Student: The target is the WSC domain of Cell wall integrity and stress response component 3, from Saccharomyces cerevisiae.

Target sequence: DFNYEGCYSAADIQSAGLSLKNSYIYQSVSYCQNQCPESAVVALFNGSDCYCGNSVSFLTSLTKSTDSNCGTKCSGWPYQMCGGSSYMNVYVNA

Starting binder: GSALFEKLTDEEKQRVKDVIKEIIKEAKKEKGLSDDEEVDYSEYLKAHFDVNEEDVEELKAFVAAQ

Predicted starting complex, target first:
């Protein structure tokens, strides 16, 4: 299961080595997680973008932002948030 | 619950309908069904929306209420 870790700068997440899995017009947090079932971490960006990565160790060196920066509704489900214009919602696979 | 759509705008409701229509297409494609055939798409709804059985029933009713 993936658990929410927080809202992080998109630049920081991209620099940490997460890569774009897809942009999908009907994106959701759940859909992104299902596209990356073996990934250690996923991140949602800008409403429609899904990122995946294989390590979570970078999180200890990053500064968490306020969740208000990650309030863009997912393009495929308005009850989930898919980051913001410069920030990503980050989920970690337990 | 039955309150799933109470807080959505009309635009958001239409978007959810569009998503569900696409989910049904995906389910038919995976199962080798034609557009004219019925499909049970319950598990696809749970996977996309991360919702419980009660919400699945509400989503189905919403689409059926055209």
């Amino acid at each position: 299961d993936f658990n929410y870790e927080g809202c992080y700068s998109a630049a920081d997440i991209q620099s940490a080595g997460l890569s774009l899995k897809n942009s999908y017009i009907y994106q959701s947090v759940s859909y992104c997680q299902n596209q990356c079932p073996e990934s250690a971490v996923v991140a949602l960006f800008n409403g429609s973008d899904c990122y995946c990565g294989n390590s979570v160790s970078f999180l200890t060196s990053l500064t968490k932002s306020t969740d208000s920066n990650c309030g863009t509704k997912c393009s495929g489900w308005p009850y989930q948030m898919c980051g913001g214009s410069s920030y990503m919602n980050v989920y970690v696979n337990a | 619950g039955s309150a799933l759509f109470e807080k959505l705008t009309d635009e958001e409701k239409q978007r959810v309908k569009d998503v569900i229509k696409e989910i049904i297409k995906e389910a038919k494609k995976e199962k080798g069904l034609s557009d004219d055939e019925e499909v049970d798409y319950s598990e696809y709804l749970k996977a996309h929306f991360d919702v419980n059985e009660e919400d699945v029933e509400e989503l189905k009713a919403f689409v059926a209420a055209q």

Tutor: The structures and binding effects here are all computed estimates, which only experiments could confirm.

Student: The first trial makes L4I in the binder's helix 1 and V19A in helix 2. What happens?

Tutor: The prediction is essentially unchanged, so the starting binder remains the working design. Ile4 keeps leucine's contact with target Trp77 and its backbone hydrogen bond to Tyr79, but stops packing against that tyrosine. Ala19 still touches target Tyr26, though no longer Gly76.

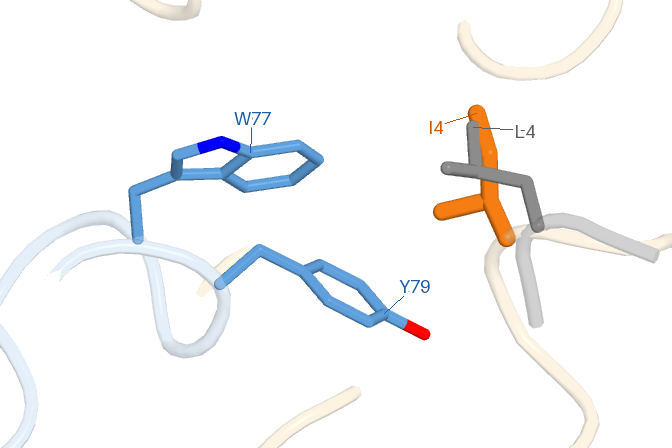
L4I beside target Trp77 and Tyr79, with the old side chain gray, the new one orange and target residues blue. In every panel, a dashed line is a polar contact in that particular model; the text goes by what most predictions agree on, which may be fewer bonds.

Student: What about V19A with K31N, also in helix 2?

Tutor: Again the calculation has no preference, and neither is kept. The smaller Ala19 retains target Tyr26 and loses Gly76, while binder position 31 makes no lasting target contact as lysine or asparagine.

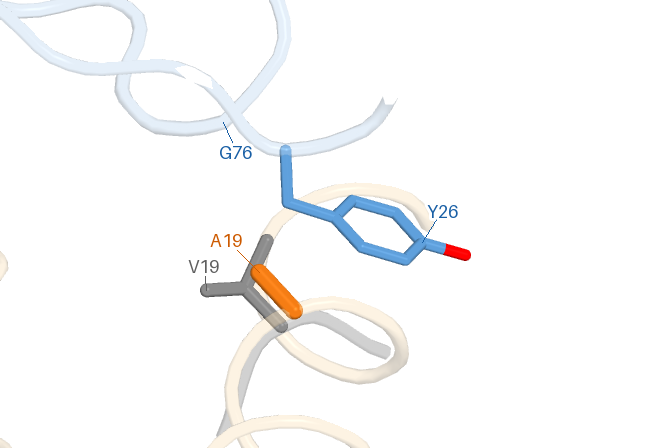
V19A with target Tyr26 and Gly76.

Student: And L4I with two loop replacements, G1S and D50G?

Tutor: That is a predicted gain, and all three enter the working design. Asp50 only grazes target Ser30 and Gln80, whereas Gly50 makes a backbone hydrogen bond to Ser30. Glycine's flexibility may let the loop settle closer, though its effect is not isolated. Ser1 has no steady partner, and Ile4 keeps just its backbone bond to target Tyr79.

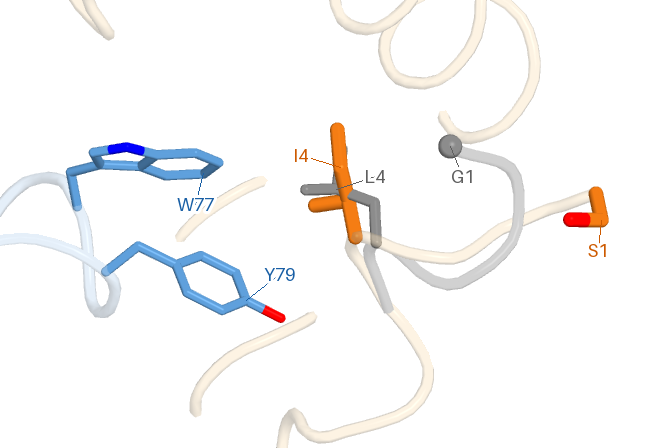
L4I and G1S, shown with target Trp77 and Tyr79.

Student: How does I4M fare with H48W in helix 3?

Tutor: The pair is disfavored by the calculation and dropped. Met4 adds packing against target Tyr79. Trp48 preserves histidine's hydrogen bonds and its contact with target Tyr31, but leans on Tyr24 instead of Tyr26, and binder Glu12 loses target Pro78. The larger ring may shift the fit, although either replacement could be responsible.

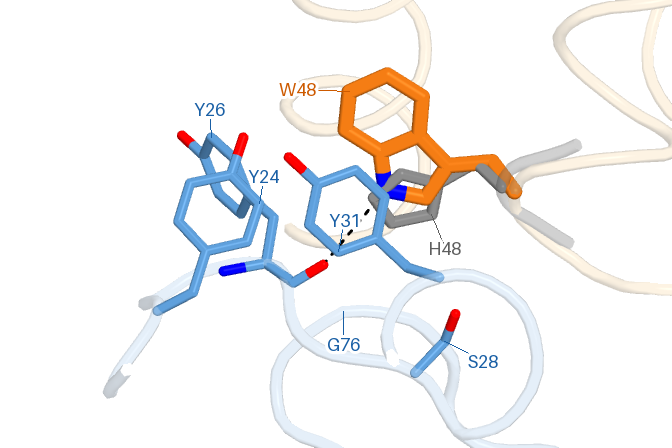
H48W among target Tyr24, Tyr26, Ser28 and Tyr31.

Student: What comes of K7E in helix 1 and R15K in helix 2?

Tutor: A large predicted loss, so both are discarded. Arg15 rests against target Tyr26 and hydrogen-bonds to the backbone of Ile25 and Ser75; lysine, lacking the branched guanidinium group, merely brushes Ser75. Position 7 skims target Tyr79 either way, but its charge reversal could also contribute.

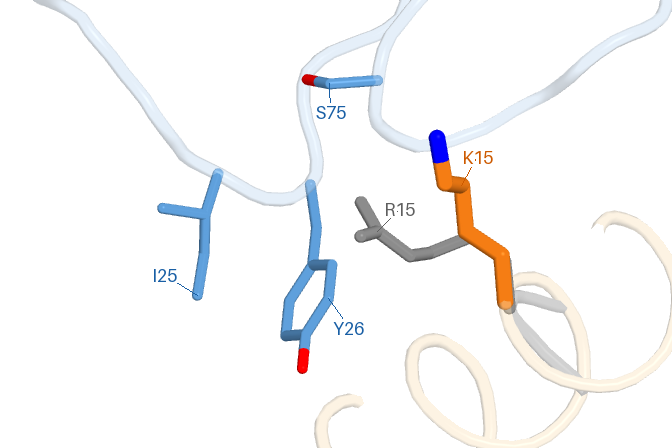
R15K near target Ile25, Tyr26 and Ser75.

Student: Suppose V19A is paired with K17L, in the same helix.

Tutor: This is slightly favored by the calculation, and both are carried forward. Ala19 again keeps target Tyr26 and gives up Gly76, while position 17 has no stable target contact before or after. Since V19A was neutral in earlier combinations, Leu17 may help, perhaps by supporting the helix, but the contacts don't explain the gain.

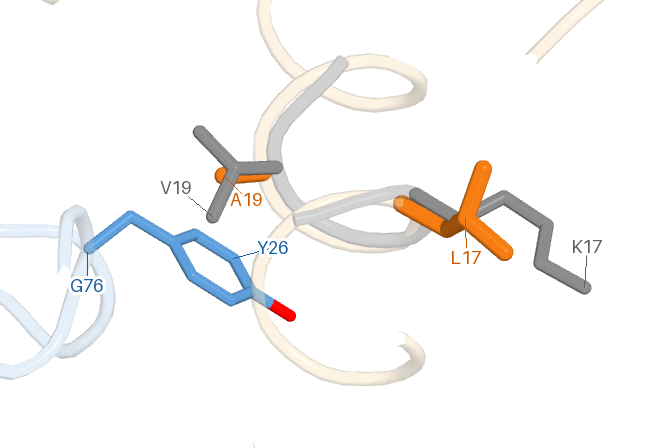
V19A and K17L, shown with target Tyr26 and Gly76.

Student: Further along helix 2, what do E22A and E30D do?

Tutor: They bring a predicted gain and join the working design. Ala22 lies against target Tyr26 as glutamate did, and position 30 stays without a steady partner. A small, uncharged, helix-friendly residue may suit that aromatic surface better than a carboxylate. The gain comes even though binder His48 loses its hydrogen bond to the target's Tyr26 backbone.

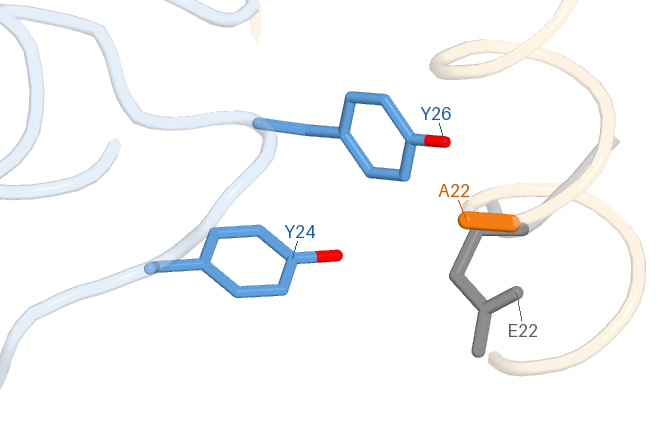
E22A beside target Tyr24 and Tyr26.

Student: What if A22E restores the glutamate, with V51I in the loop after helix 3?

Tutor: The result is a predicted loss, so the working design stands. Glu22 still meets target Tyr26, and Ile51, like valine, meets Trp77, but binder Phe49 loses its backbone hydrogen bond to that tryptophan. This fits a preference for alanine at 22, though the bulkier Ile51 may share the blame.

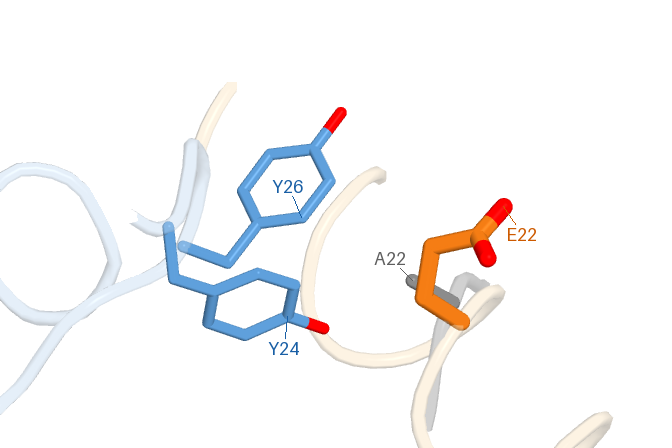
A22E beside target Tyr24 and Tyr26.

Student: How about R15Q with A47S in helix 3?

Tutor: They come out about level with the working design and are not adopted. Gln15 keeps arginine's packing against target Ser75 and hydrogen-bonds to its backbone. Ser47 retains alanine's backbone bond to target Asn34 and adds one through its hydroxyl. Such bonds may do little more than replace bonds to water.

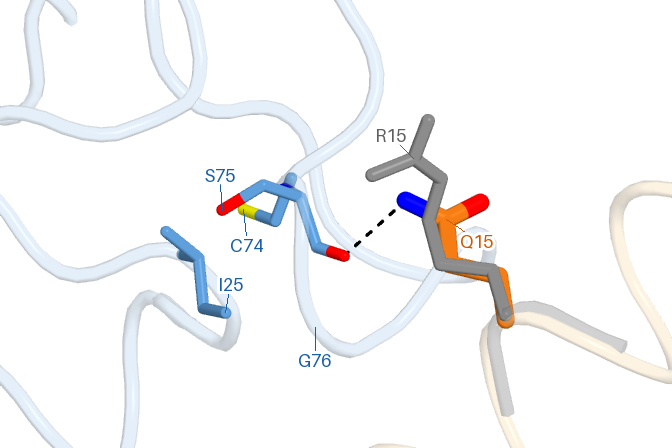
R15Q with target Ile25, Cys74, Ser75 and Gly76.

Student: And A47S with the loop replacement S34G?

Tutor: Predicted binding hardly moves, and neither is retained. Ser47 again makes its extra bond to target Asn34, and binder position 34 has no regular contact in either form. Binder Arg15 exchanges packing for hydrogen bonds to the target backbone at Ile25 and Ser75.

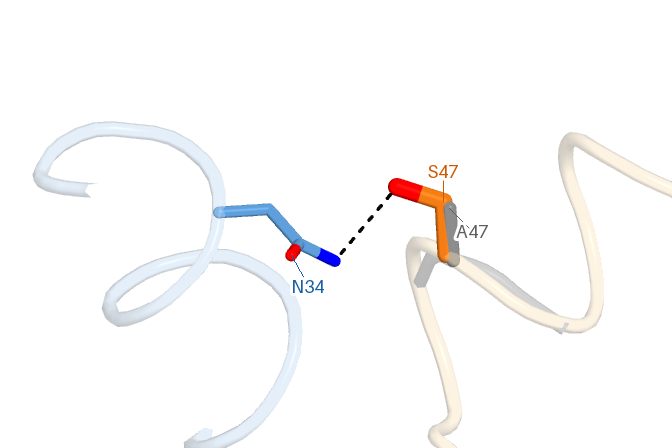
A47S next to target Asn34.

Student: What is the verdict on R15T with F49E in helix 3?

Tutor: The calculation disfavors them, so they are left out. Phe49 packs against target Trp77 and makes backbone hydrogen bonds to Trp77 and Gln80, whereas Glu49 scarcely reaches Gln80. Its binder neighbors Ala47 and His48 also lose their backbone bonds to the target. A carboxylate is probably a poor substitute for a ring here, but Thr15 matters potentially too, shifting that position's contact from target Ser75 to Gly76.

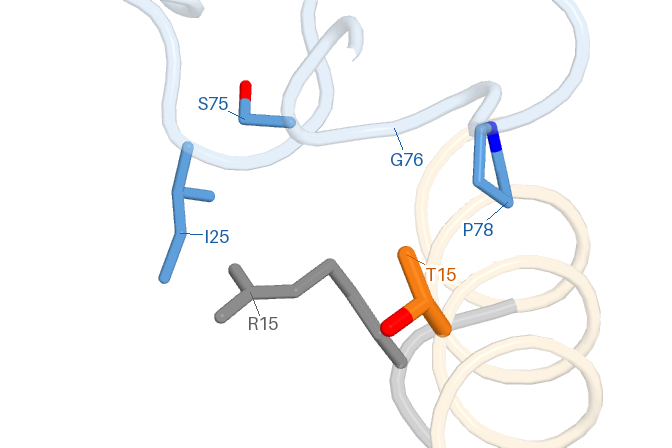
R15T with target Ile25, Ser75, Gly76 and Pro78.

Student: Take V16T in helix 2 together with V51I.

Tutor: That gives a predicted loss and is set aside. Val16 sits against target Trp77 and Pro78; threonine, similar in shape but polar, keeps only Trp77. Ile51 still touches that tryptophan, but binder Phe49 loses its backbone bond to it and binder Leu59 its packing. The fit around Trp77 seems to loosen.

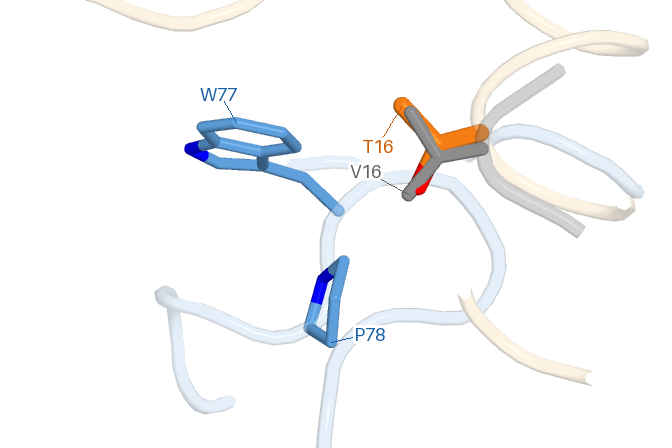
V16T against target Trp77 and Pro78.

Student: What follows from D18M in helix 2 plus F49V?

Tutor: They are strongly disfavored by the calculation and rejected. In the working design, Asp18 lies on target Tyr26 and Phe49 on Trp77. The variant cannot be placed reliably on the target, so its contacts are unknown. Losing the aromatic ring is a plausible cause, as with F49E, but Met18 cannot be excluded.

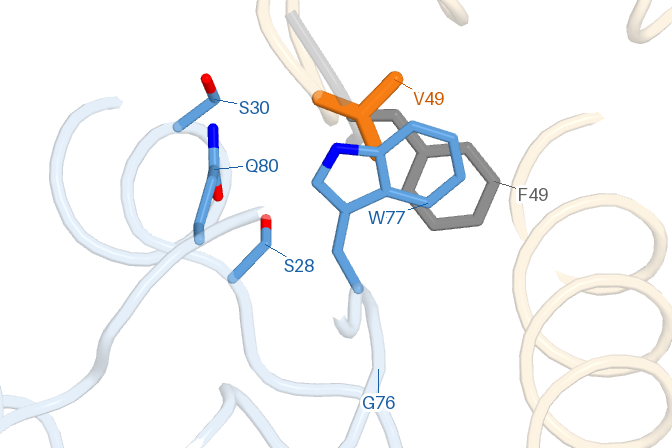
F49V with target Ser28, Ser30, Trp77 and Gln80.

Student: And H48Q with F62L in helix 4?

Tutor: The predicted loss is large, and neither stays. The contacts don't account for it: Gln48 keeps histidine's backbone bond to target Ser28 and its packing with Tyr31, and even bonds to the Tyr26 backbone. Position 62 has no persistent target contact, though shrinking it might disturb the binder's own fold.

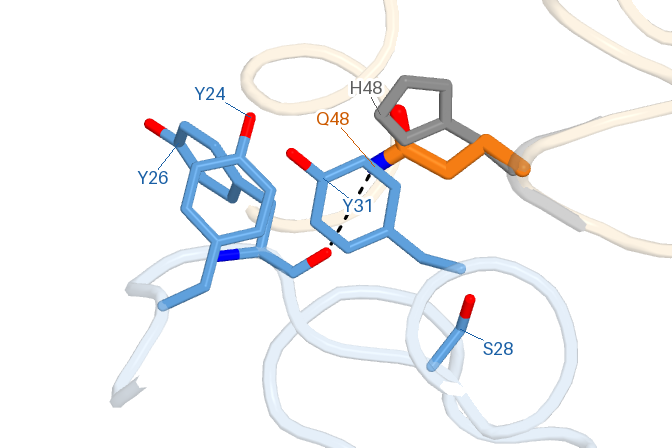
H48Q among target Tyr24, Tyr26, Ser28 and Tyr31.

Student: How does V16T do alongside T9S and E38P, both in loops?

Tutor: The calculation rates it about even, leaving the working design as it is. Thr16 again loses target Pro78, and neither loop position engages the target consistently. Threonine is therefore tolerated in this company, so the earlier loss with V51I may depend on the combination.

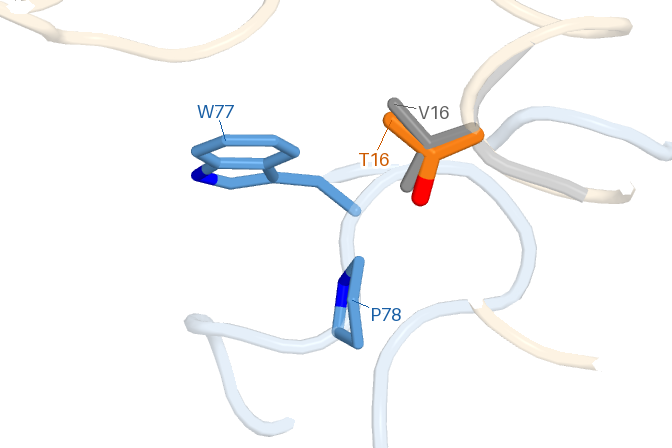
V16T beside target Trp77 and Pro78.

Student: What about L8M, in the loop after helix 1, with A47S and V51I?

Tutor: There is no clear predicted change, so none is taken up. Met8 keeps leucine's contacts with target Pro78 and Tyr79 and extends to Trp77, while Ser47 adds its bond to Asn34. As in the other V51I trials, binder Phe49 loses its backbone bond to Trp77, so gains and losses may cancel.

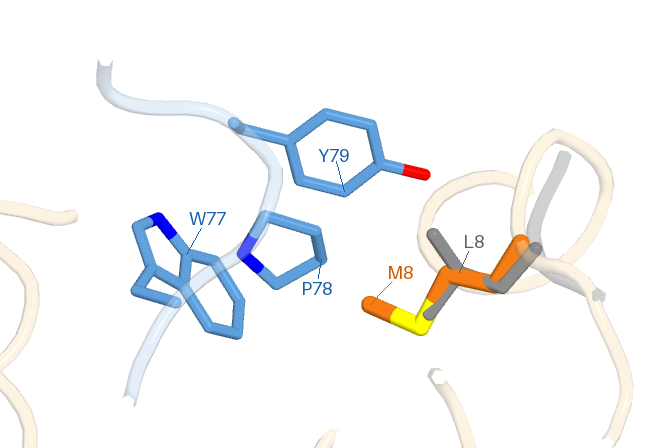
L8M with target Trp77, Pro78 and Tyr79.

Student: And R15Q combined with H48F?

Tutor: This is a large predicted loss, and the pair is dropped. Gln15 bonds to the target's Ser75 backbone, and Phe48 keeps histidine's contacts with Ser28 and Tyr31, but binder Phe49 loses its backbone bond to Trp77. Because R15Q was tolerated earlier, suspicion falls on Phe48, which lacks histidine's polar ring nitrogens.

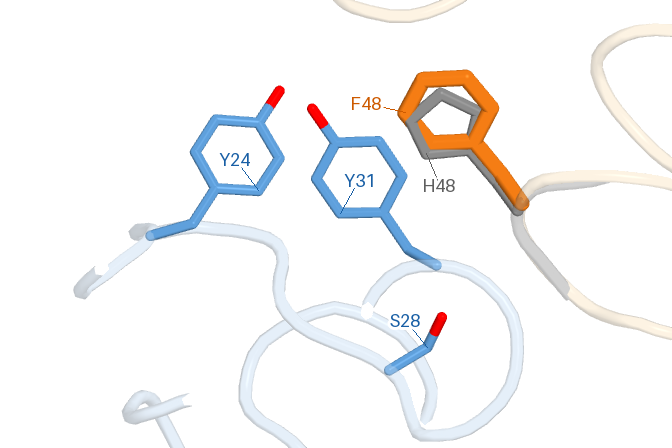
H48F among target Tyr24, Ser28 and Tyr31.

Student: Which design is best overall?

Tutor: The one carrying G1S, L4I, K17L, V19A, E22A, E30D and D50G, a large predicted gain over the start, with a confidently modelled interface.

Its sequence is: SSAIFEKLTDEEKQRVLDAIKAIIKEAKKDKGLSDDEEVDYSEYLKAHFGVNEEDVEELKAFVAAQ

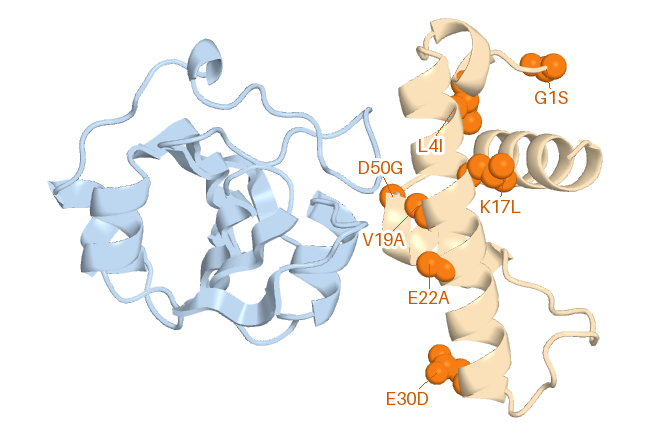
The final complex, with the target pale blue, the binder pale orange and side chains that differ from the start as orange spheres.

Student: So what does this target want from a binder?

Tutor: The predictions favor nonpolar cover for target Trp77, Pro78 and Tyr79, supplied by binder Ile4, Leu8, Val16, Phe49, Val51 and Leu59, with a salt bridge from binder Glu12 to target Lys73 alongside. Facing target Tyr26, alanine suffices at 19 and appears preferable to glutamate at 22. Beside target Ser75, arginine or glutamine serves at 15.

They also favor backbone hydrogen bonds from binder residues 47 to 50 to target Asn34, Ser28, Trp77, Gln80 and Ser30, with compact, polar histidine at 48, aromatic phenylalanine at 49 and flexible glycine at 50. Since replacements always came in groups, these preferences are inferences. Extra bulk at 51 or a hydroxyl at 47 shows no predicted benefit. The main things to avoid are pairing K7E with R15K, and replacing His48 or Phe49, which accompanies a predicted loss every time.